# Fitting a nanobody to the helix and strand of acylphosphatase-2

The surface this nanobody covers consists mainly of a helix and a neighbouring β-strand on its target, acylphosphatase-2 from the melanogaster group of fruit flies. It offers a hydrophobic patch bordered by charged and polar side chains. All structures and binding effects described here are computed predictions, not measurements.

Target sequence: MGIPDIRLLVTLDFEVYGHVQGLNLTKDTRDRCTKAGITGWVKNSKQGTIVGKMQGPKEEVDKLIAWLSSEGSPGCQIDRCDVRNVGNLSRLDYKDFAIRF

Starting nanobody, numbered sequentially along its chain: QVQLVESGGGLVRPGGSLRLSCAASGSVLSIPFAGWYRQAPGKQRELVARIFSYGQIEYADSVKGRFTISRDNAKNAVYLQMNSLKPEDTAVYYCNAFVIGTIQSSYWGQGTQVTVSS

Backbone model:
């Protein structure tokens, strides 16, 4: 059976390392998350990384993380993406996906 | 910790085939996705193929129809069948896996050389 269990909502915190700031990565992340029904937030950190939280359908979150782990926005050089606090949700805690400052 | 071990590279003539294998060792809770990337000298590393635990597969346009990725969850292994190889496929191929339940989430193999030449 290759059909994913789309009833699962997941939450995770992420951090993207590399040459990732000063480009459109936070905007592109927001846009991709919004289209995928993923809520949460993303921001530039003081350490030079991109950090945030994603909540949404497991399939869509996994696709977003895969993109952040290897591609990112044009001009980005992604070294790695780490996730923490991975868990299941019964409902989303956010109404949209926002860029924070 | 998790280690990825790649095998199956080598020298092959244009039009030939190779099968790459990648096995994960160590304590692994889940692998939402894994795949193959390649890097030719002087080029940026690029995605070749990626497979998700829910069954979706992504291929680079340059390899669609020629390469096939698959996974064996019982062995924590990922495979890349490469058919109709061309000189432009020459590169070091790296296995990548994203692992849940470890401090580091993304893991890379050491790479295996694929050379397509007369």
């Amino acid at each position: 059976m290759g059909i994913p269990d789309i009833r699962l909502l997941v939450t995770l915190d992420f951090e993207v390392y590399g040459h990732v700031q000063g480009l459109n990565l936070t905007k592109d992340t927001r846009d991709r998350c919004t289209k995928a029904g993923i809520t949460g937030w993303v921001k530039n950190s003081k350490q030079g990384t991109i950090v945030g939280k994603m909540q949404g359908p497991k399939e869509e979150v996994d696709k977003l993380i895969a993109w952040l782990s290897s591609e990112g926005s044009p001009g980005c050089q992604i070294d790695r993406c780490d996730v923490r606090n991975v868990g299941n949700l019964s409902r989303l805690d956010y109404k949209d996906f926002a860029i924070r400052f | 910790q998790v280690q990825l071990v790649e095998s199956g590279g080598g020298l092959v003539r244009p039009g030939g085939s190779l099968r790459l294998s990648c096995a994960a060792s160590g304590s692994v809770l889940s692998i939402p996705f894994a795949g193959w990337y390649r890097q030719a000298p002087g080029k940026q590393r690029e995605l070749v193929a990626r497979i998700f635990s829910y069954g979706q597969i992504e291929y680079a346009d340059s390899v669609k129809g020629r390469f096939t990725i698959s996974r064996d969850n019982a062995k924590n292994a990922v495979y890349l069948q490469m058919n109709s190889l061309k000189p432009e496929d020459t590169a070091v191929y790296y296995c990548n896996a994203f692992v849940i339940g470890t401090i580091q989430s993304s893991y890379w193999g050491q790479g295996t050389q694929v050379t397509v030449s007369s």

At the outset, binder Phe33 in CDR1 and Arg50, Phe52 and Tyr54 in CDR2 lie along the target helix, where Arg50 and framework Tyr37 hydrogen-bond to target Ser70. In CDR3, Phe98 spans target Ile65, Cys81 and Val83, while Ser105 meets the strand. This design is the first lead, and each new design edits the current lead.

## 1. Q104D/S105G

With Q104D/S105G, predicted association with the target deteriorates sharply. Binder Asp104 gains a backbone hydrogen bond with target Val83, but Gly105 loses the serine's bonds to Asp82 and Val83, and binder Arg50 releases Ser70. Glycine may loosen CDR3, although the effects of the two edits cannot be separated.

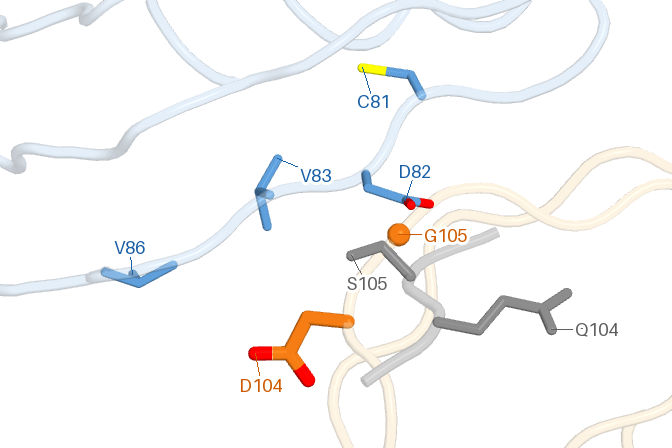
Q104D/S105G near target Cys81, Asp82 and Val83, with old side chains gray, new ones orange and target residues blue. Only one of the repeated predictions is pictured each time, with dashes for its possible hydrogen bonds; the text counts only contacts that most of the models share.

## 2. F33V/R50Y

Binding under F33V/R50Y is predicted to be severely impaired. In the lead, binder Phe33 covers target Ile65 and Ala66, and Arg50 bonds to Ser70. The edits shrink one side chain and remove the other's charge, but the variant cannot be placed reliably, so its contacts are unknown.

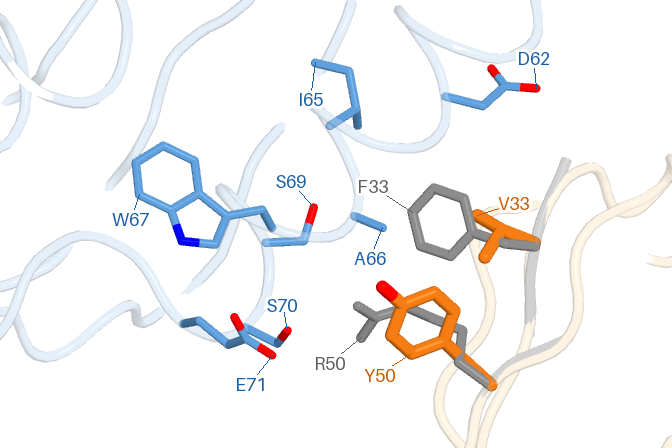
F33V/R50Y laid onto the earlier pose, near target Ile65, Ala66 and Ser70.

## 3. S106G

The takeaway for S106G is that predicted binding holds steady. Binder Ser106 only grazes target Cys81 and Asp82, and glycine sits just as loosely. The side chain appears to contribute little in this lead, which stays unchanged.

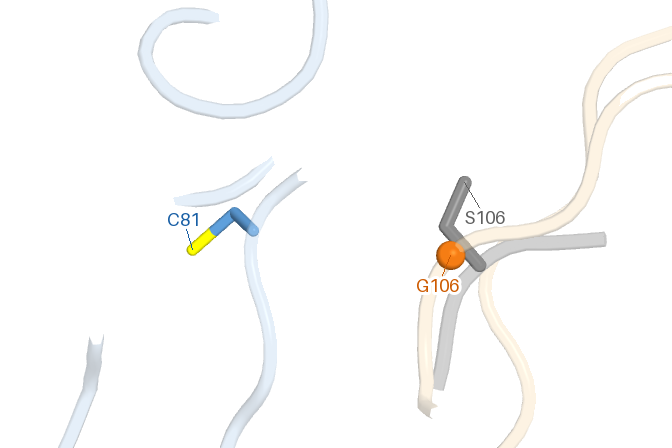
S106G beside target Cys81.

## 4. F33L/F98L

In the F33L/F98L variant, modelled recognition of the target is far poorer than in the current lead. The two binder rings normally cover target Ile65, Ala66, Cys81 and Val83, and with leucines no dependable arrangement emerges. Hydrophobicity alone may be insufficient here, though either edit could be responsible.

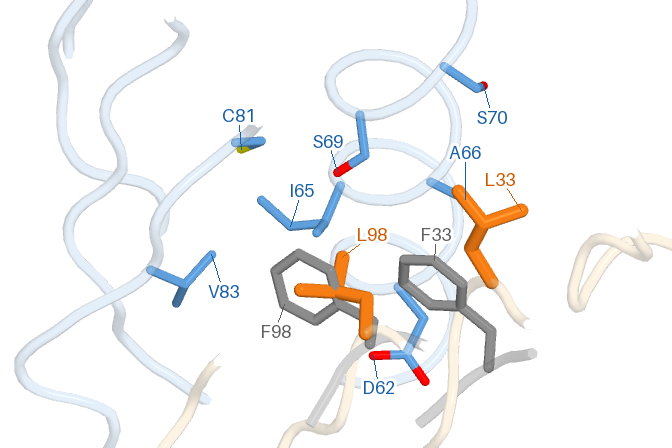
F33L/F98L with target Ile65, Ala66, Cys81 and Val83.

## 5. F52Y/Q56S

With F52Y/Q56S, predicted association seems to hold. Binder Tyr52 stays against target Asp62 and Lys63 but leaves Ala66, and Ser56 loses a faint contact with Lys63. Elsewhere, binder Phe33 reaches Asp62 and Trp108 reaches Ser70, perhaps compensating. Neither edit is kept.

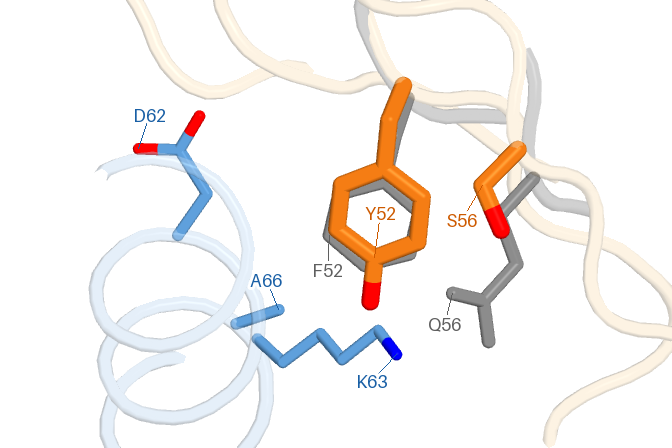
F52Y/Q56S near target Asp62, Lys63 and Ala66.

## 6. S53N

Binding under S53N is predicted to be impaired. Binder Ser53 brushes target Lys58 and Asp62, whereas asparagine makes no lasting contact, although neighbouring Tyr54 now meets Lys58. These small changes do not explain the loss.

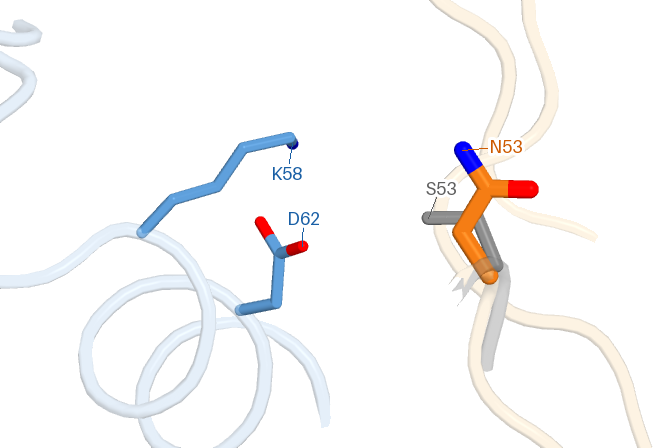
S53N near target Lys58 and Asp62.

## 7. Q56T

For Q56T, computed binding holds steady. Threonine gives up the glutamine's slight contact with target Lys63, binder Tyr54 gains Asp62, and Arg50 loses its bond to Ser70. As in design 5, position 56 looks peripheral, and the lead is unchanged.

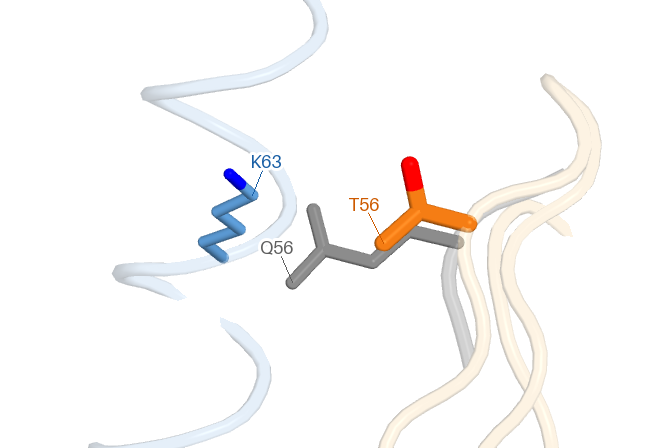
Q56T near target Lys63.

## 8. Y54W/F98L

In the Y54W/F98L variant, predicted recognition is much poorer than in the current lead. Binder Tyr54 ordinarily rests against target Glu59, and Phe98 between helix and strand, but the variant's placement is too uncertain to interpret. F98L also appears in design 4, which casts suspicion on it without isolating it.

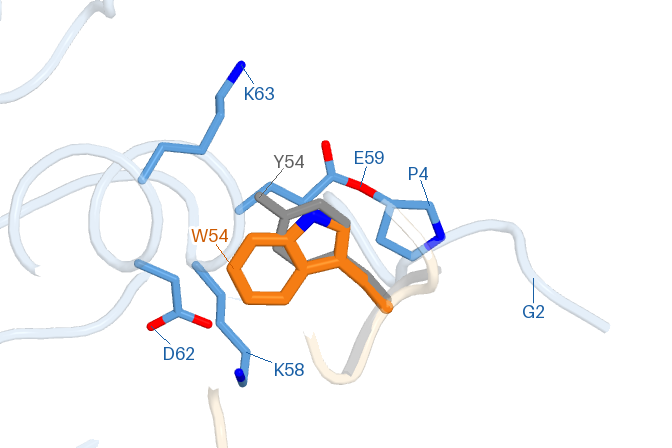
Y54W laid onto the earlier pose, near target Lys58, Glu59 and Asp62.

## 9. I57T

With I57T, predicted association seems to improve. Neither isoleucine nor threonine at this CDR2 position touches the target consistently, and binder Ser105 loses some contact with target Asp82, so the contacts do not explain the gain. A smaller, polar residue may suit the loop itself. I57T is carried forward in the new lead.

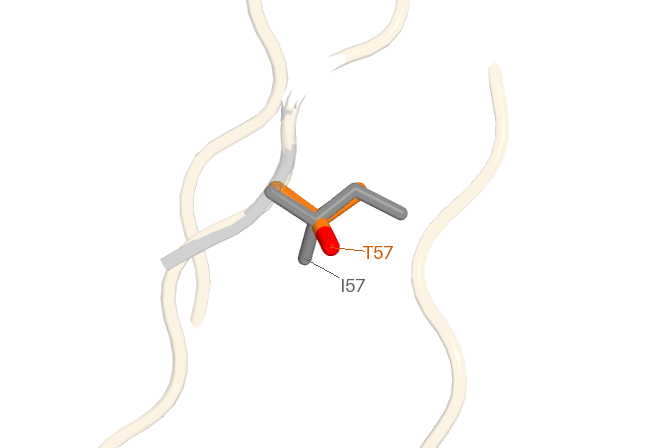
I57T, with no target residue close enough to draw.

## 10. F98V

Binding under F98V is predicted to be impaired. Where binder Phe98 fits against target Ile65, Cys81 and Val83, valine only skims Ile65 and Ser69, and the nanobody shifts. New contacts include a salt bridge from binder Arg50 to Glu71, but binder Tyr54 and Ser105 lose hydrogen bonds. Together with the leucine variants, this suggests that the site needs the ring's bulk.

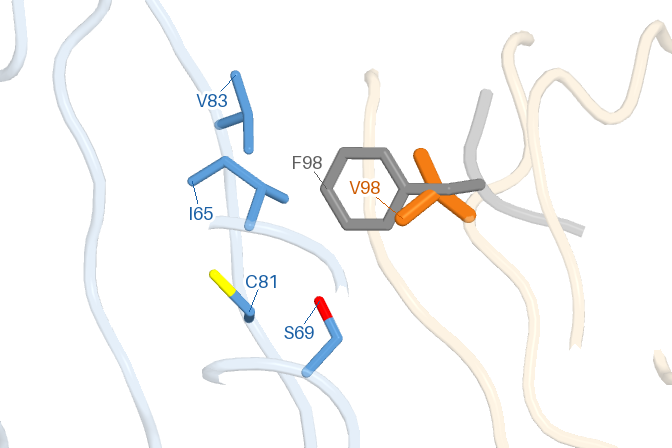
F98V among target Ile65, Ser69, Cys81 and Val83.

## 11. S53T

The takeaway for S53T is that modelled binding deteriorates. Both serine and threonine make only glancing contact with target Lys58, so the interface offers no clear cause. The added methyl group may be awkward within CDR2.

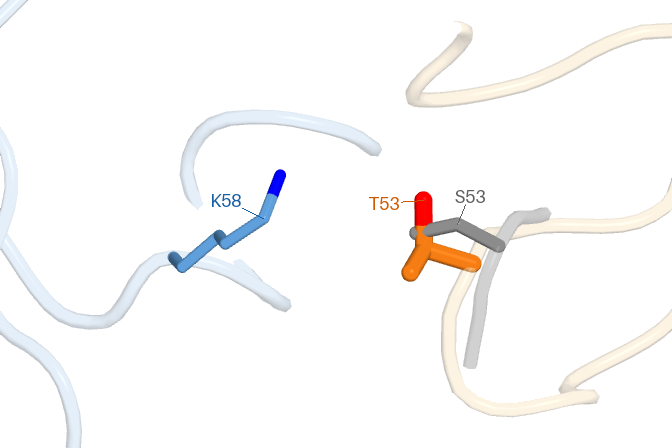
S53T beside target Lys58.

## 12. S105H

In the S105H variant, predicted recognition is poorer than in the current lead. Binder His105 lies against target Asp82 and Val83 and keeps the hydrogen bond to the Val83 backbone, but its own backbone no longer bonds to Asp82. A bulky ring may disturb the alignment of loop and strand.

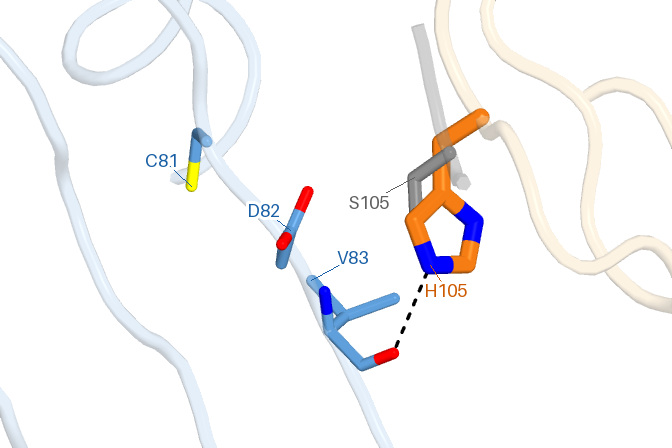
S105H alongside target Cys81, Asp82 and Val83.

## 13. P32R

With P32R, predicted association improves greatly. Binder Pro32 in CDR1 scarcely reaches target Lys58 and Asp62, whereas arginine forms a salt bridge with Asp62, which plausibly outweighs repulsion from nearby Lys58.

The effects spread. Binder Phe33 gains contact with Asp62, Arg50 trades its Ser70 bond for a salt bridge with target Glu71, and Asn96 bonds to the target backbone at Ser69. Binder Phe98 leaves Cys81, and the Ser105 backbone releases Asp82. P32R joins I57T in the current lead.

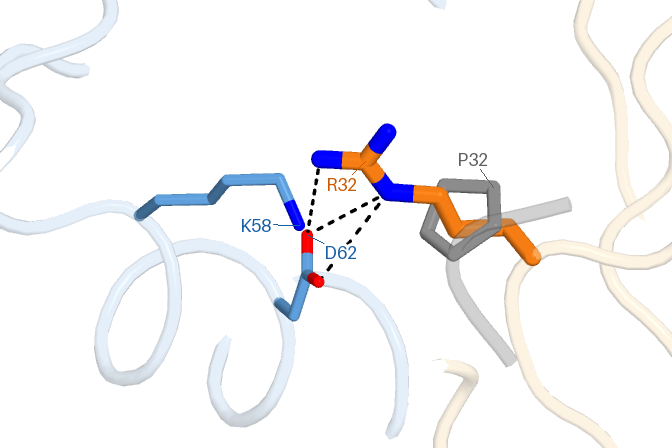
P32R near target Lys58 and Asp62.

## 14. S53D

Binding under S53D is predicted to be impaired. Binder Asp53 turns a marginal contact with target Lys58 into a salt bridge, but also approaches the negative Asp62. CDR3 contacts rearrange, and binder Gln104 and Ser106 lose backbone pairing with target Val83 and Cys81. These costs may exceed the value of the bridge.

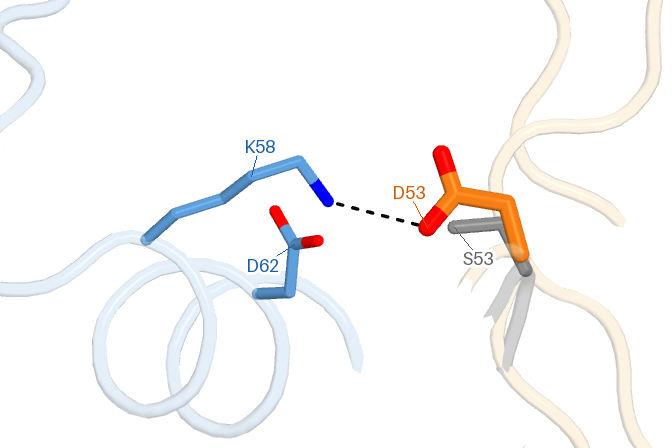
S53D near target Lys58 and Asp62.

## 15. Y54W

For Y54W, predicted binding holds steady. The larger ring retains target Glu59 and extends to Asp62, against which binder Arg32 also settles. The lead stays unchanged, but this tolerance further implicates F98L in design 8.

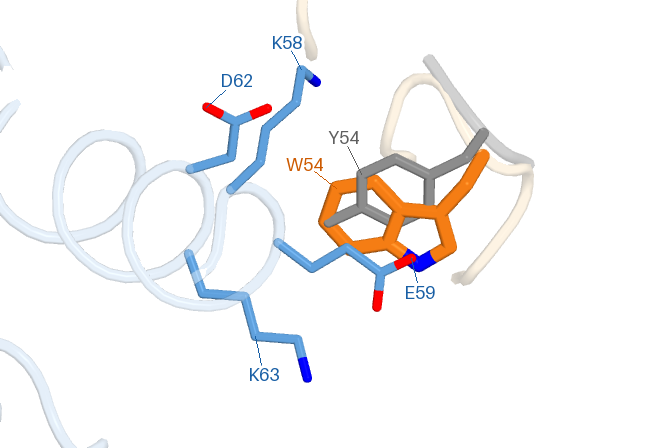
Y54W with target Lys58, Glu59, Asp62 and Lys63.

## 16. S106A

In the S106A variant, modelled recognition is far poorer than in the current lead. Binder Ser106 now bonds to the backbone of target Cys81 through both its backbone and its hydroxyl, and alanine keeps only the former bond. The hydroxyl therefore seems important. Glycine is probably tolerated in design 3 because that earlier lead lacks these bonds.

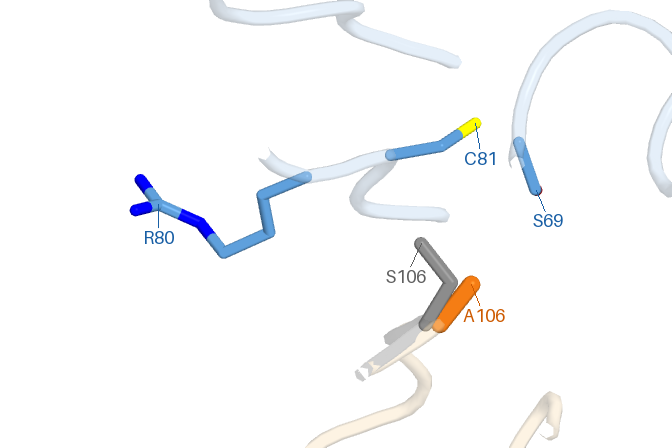
S106A near target Ser69, Arg80 and Cys81.

## 17. Y54W/S105T

With Y54W/S105T, predicted association seems to improve. Binder Thr105 preserves the serine's hydrogen bonds to target Asp82 and the Cys81 backbone while fitting more closely against Asp82. Trp54 again covers target Glu59 and Asp62. Since Y54W alone is neutral on the same lead, the gain likely comes from S105T, alone or in cooperation with it. Both edits are carried forward.

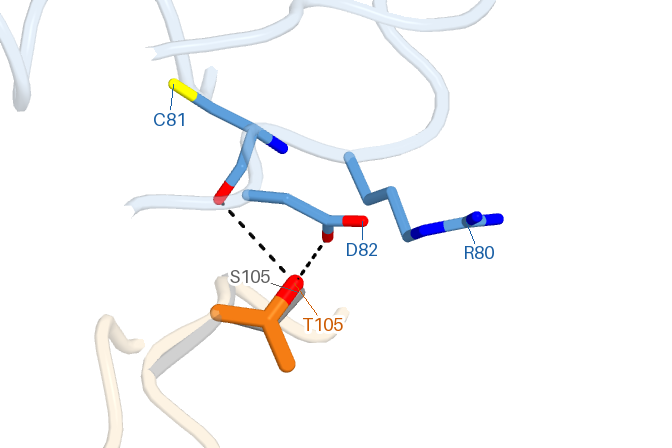
S105T alongside target Arg80, Cys81 and Asp82.

## 18. S53D

Binding under S53D, now made on the updated lead, is predicted to be preserved. Binder Ser53 has no persistent partner here, and aspartate again bridges to target Lys58 while approaching Asp62. Attraction and repulsion may cancel, and this time the CDR3 bonds lost in design 14 are not disturbed. The edit is not kept.

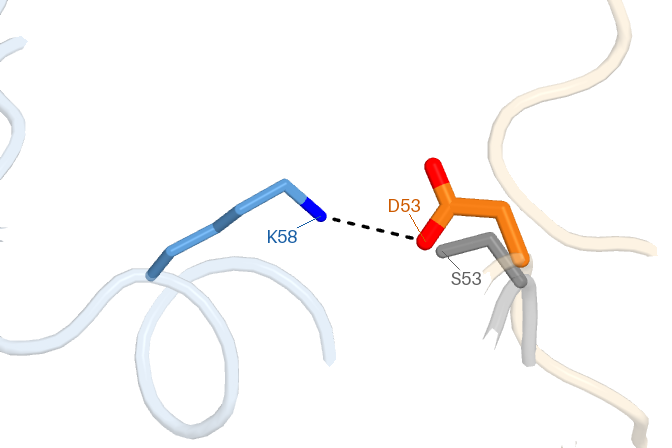
S53D beside target Lys58.

## The resulting nanobody

The best design overall is design 17, which carries P32R/Y54W/I57T/S105T. Its interface is modelled with confidence, and its predicted binding is far better than that of the starting nanobody.

Final sequence: QVQLVESGGGLVRPGGSLRLSCAASGSVLSIRFAGWYRQAPGKQRELVARIFSWGQTEYADSVKGRFTISRDNAKNAVYLQMNSLKPEDTAVYYCNAFVIGTIQTSYWGQGTQVTVSS

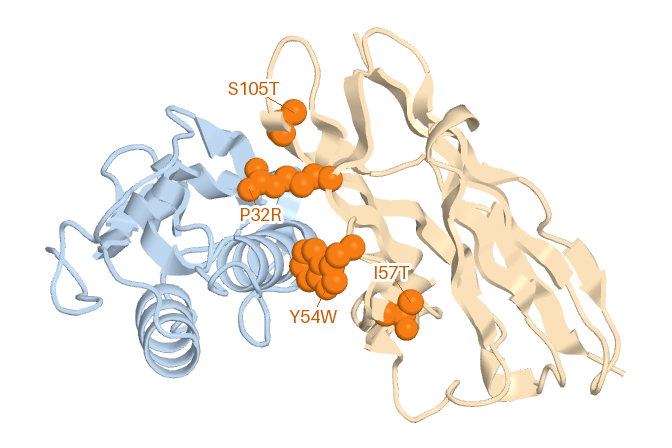
The whole complex, with the target pale blue, the binder pale orange and the P32R/Y54W/I57T/S105T side chains as orange spheres.

## What this target wants from a binder

Along the helix, the predictions favor aromatic side chains flanked by positive charges. Binder Phe33, Phe52 and Phe98 together cover target Ile65, Ala66 and the strand's Val83, while Arg32 and Arg50 pair with target Asp62 and Glu71. Tyrosine or tryptophan suits binder position 54, and Tyr37, Asn96 and Trp108 add contacts around target Ser69 and Ser70.

Along the strand, they favor backbone pairing supported by small hydroxyl side chains. Binder Gln104 pairs with target Val83, and Thr105 and Ser106 engage Cys81 and Asp82 between them. Away from the interface, threonine is favored at binder position 57 for reasons that remain unclear.

The predictions argue against shrinking binder Phe98, placing histidine at 105, or removing the Ser106 hydroxyl once it is engaged. Paired edits that shrink Phe33 also fare badly. Position 53 is best left as serine, since even a new salt bridge there brings no predicted gain.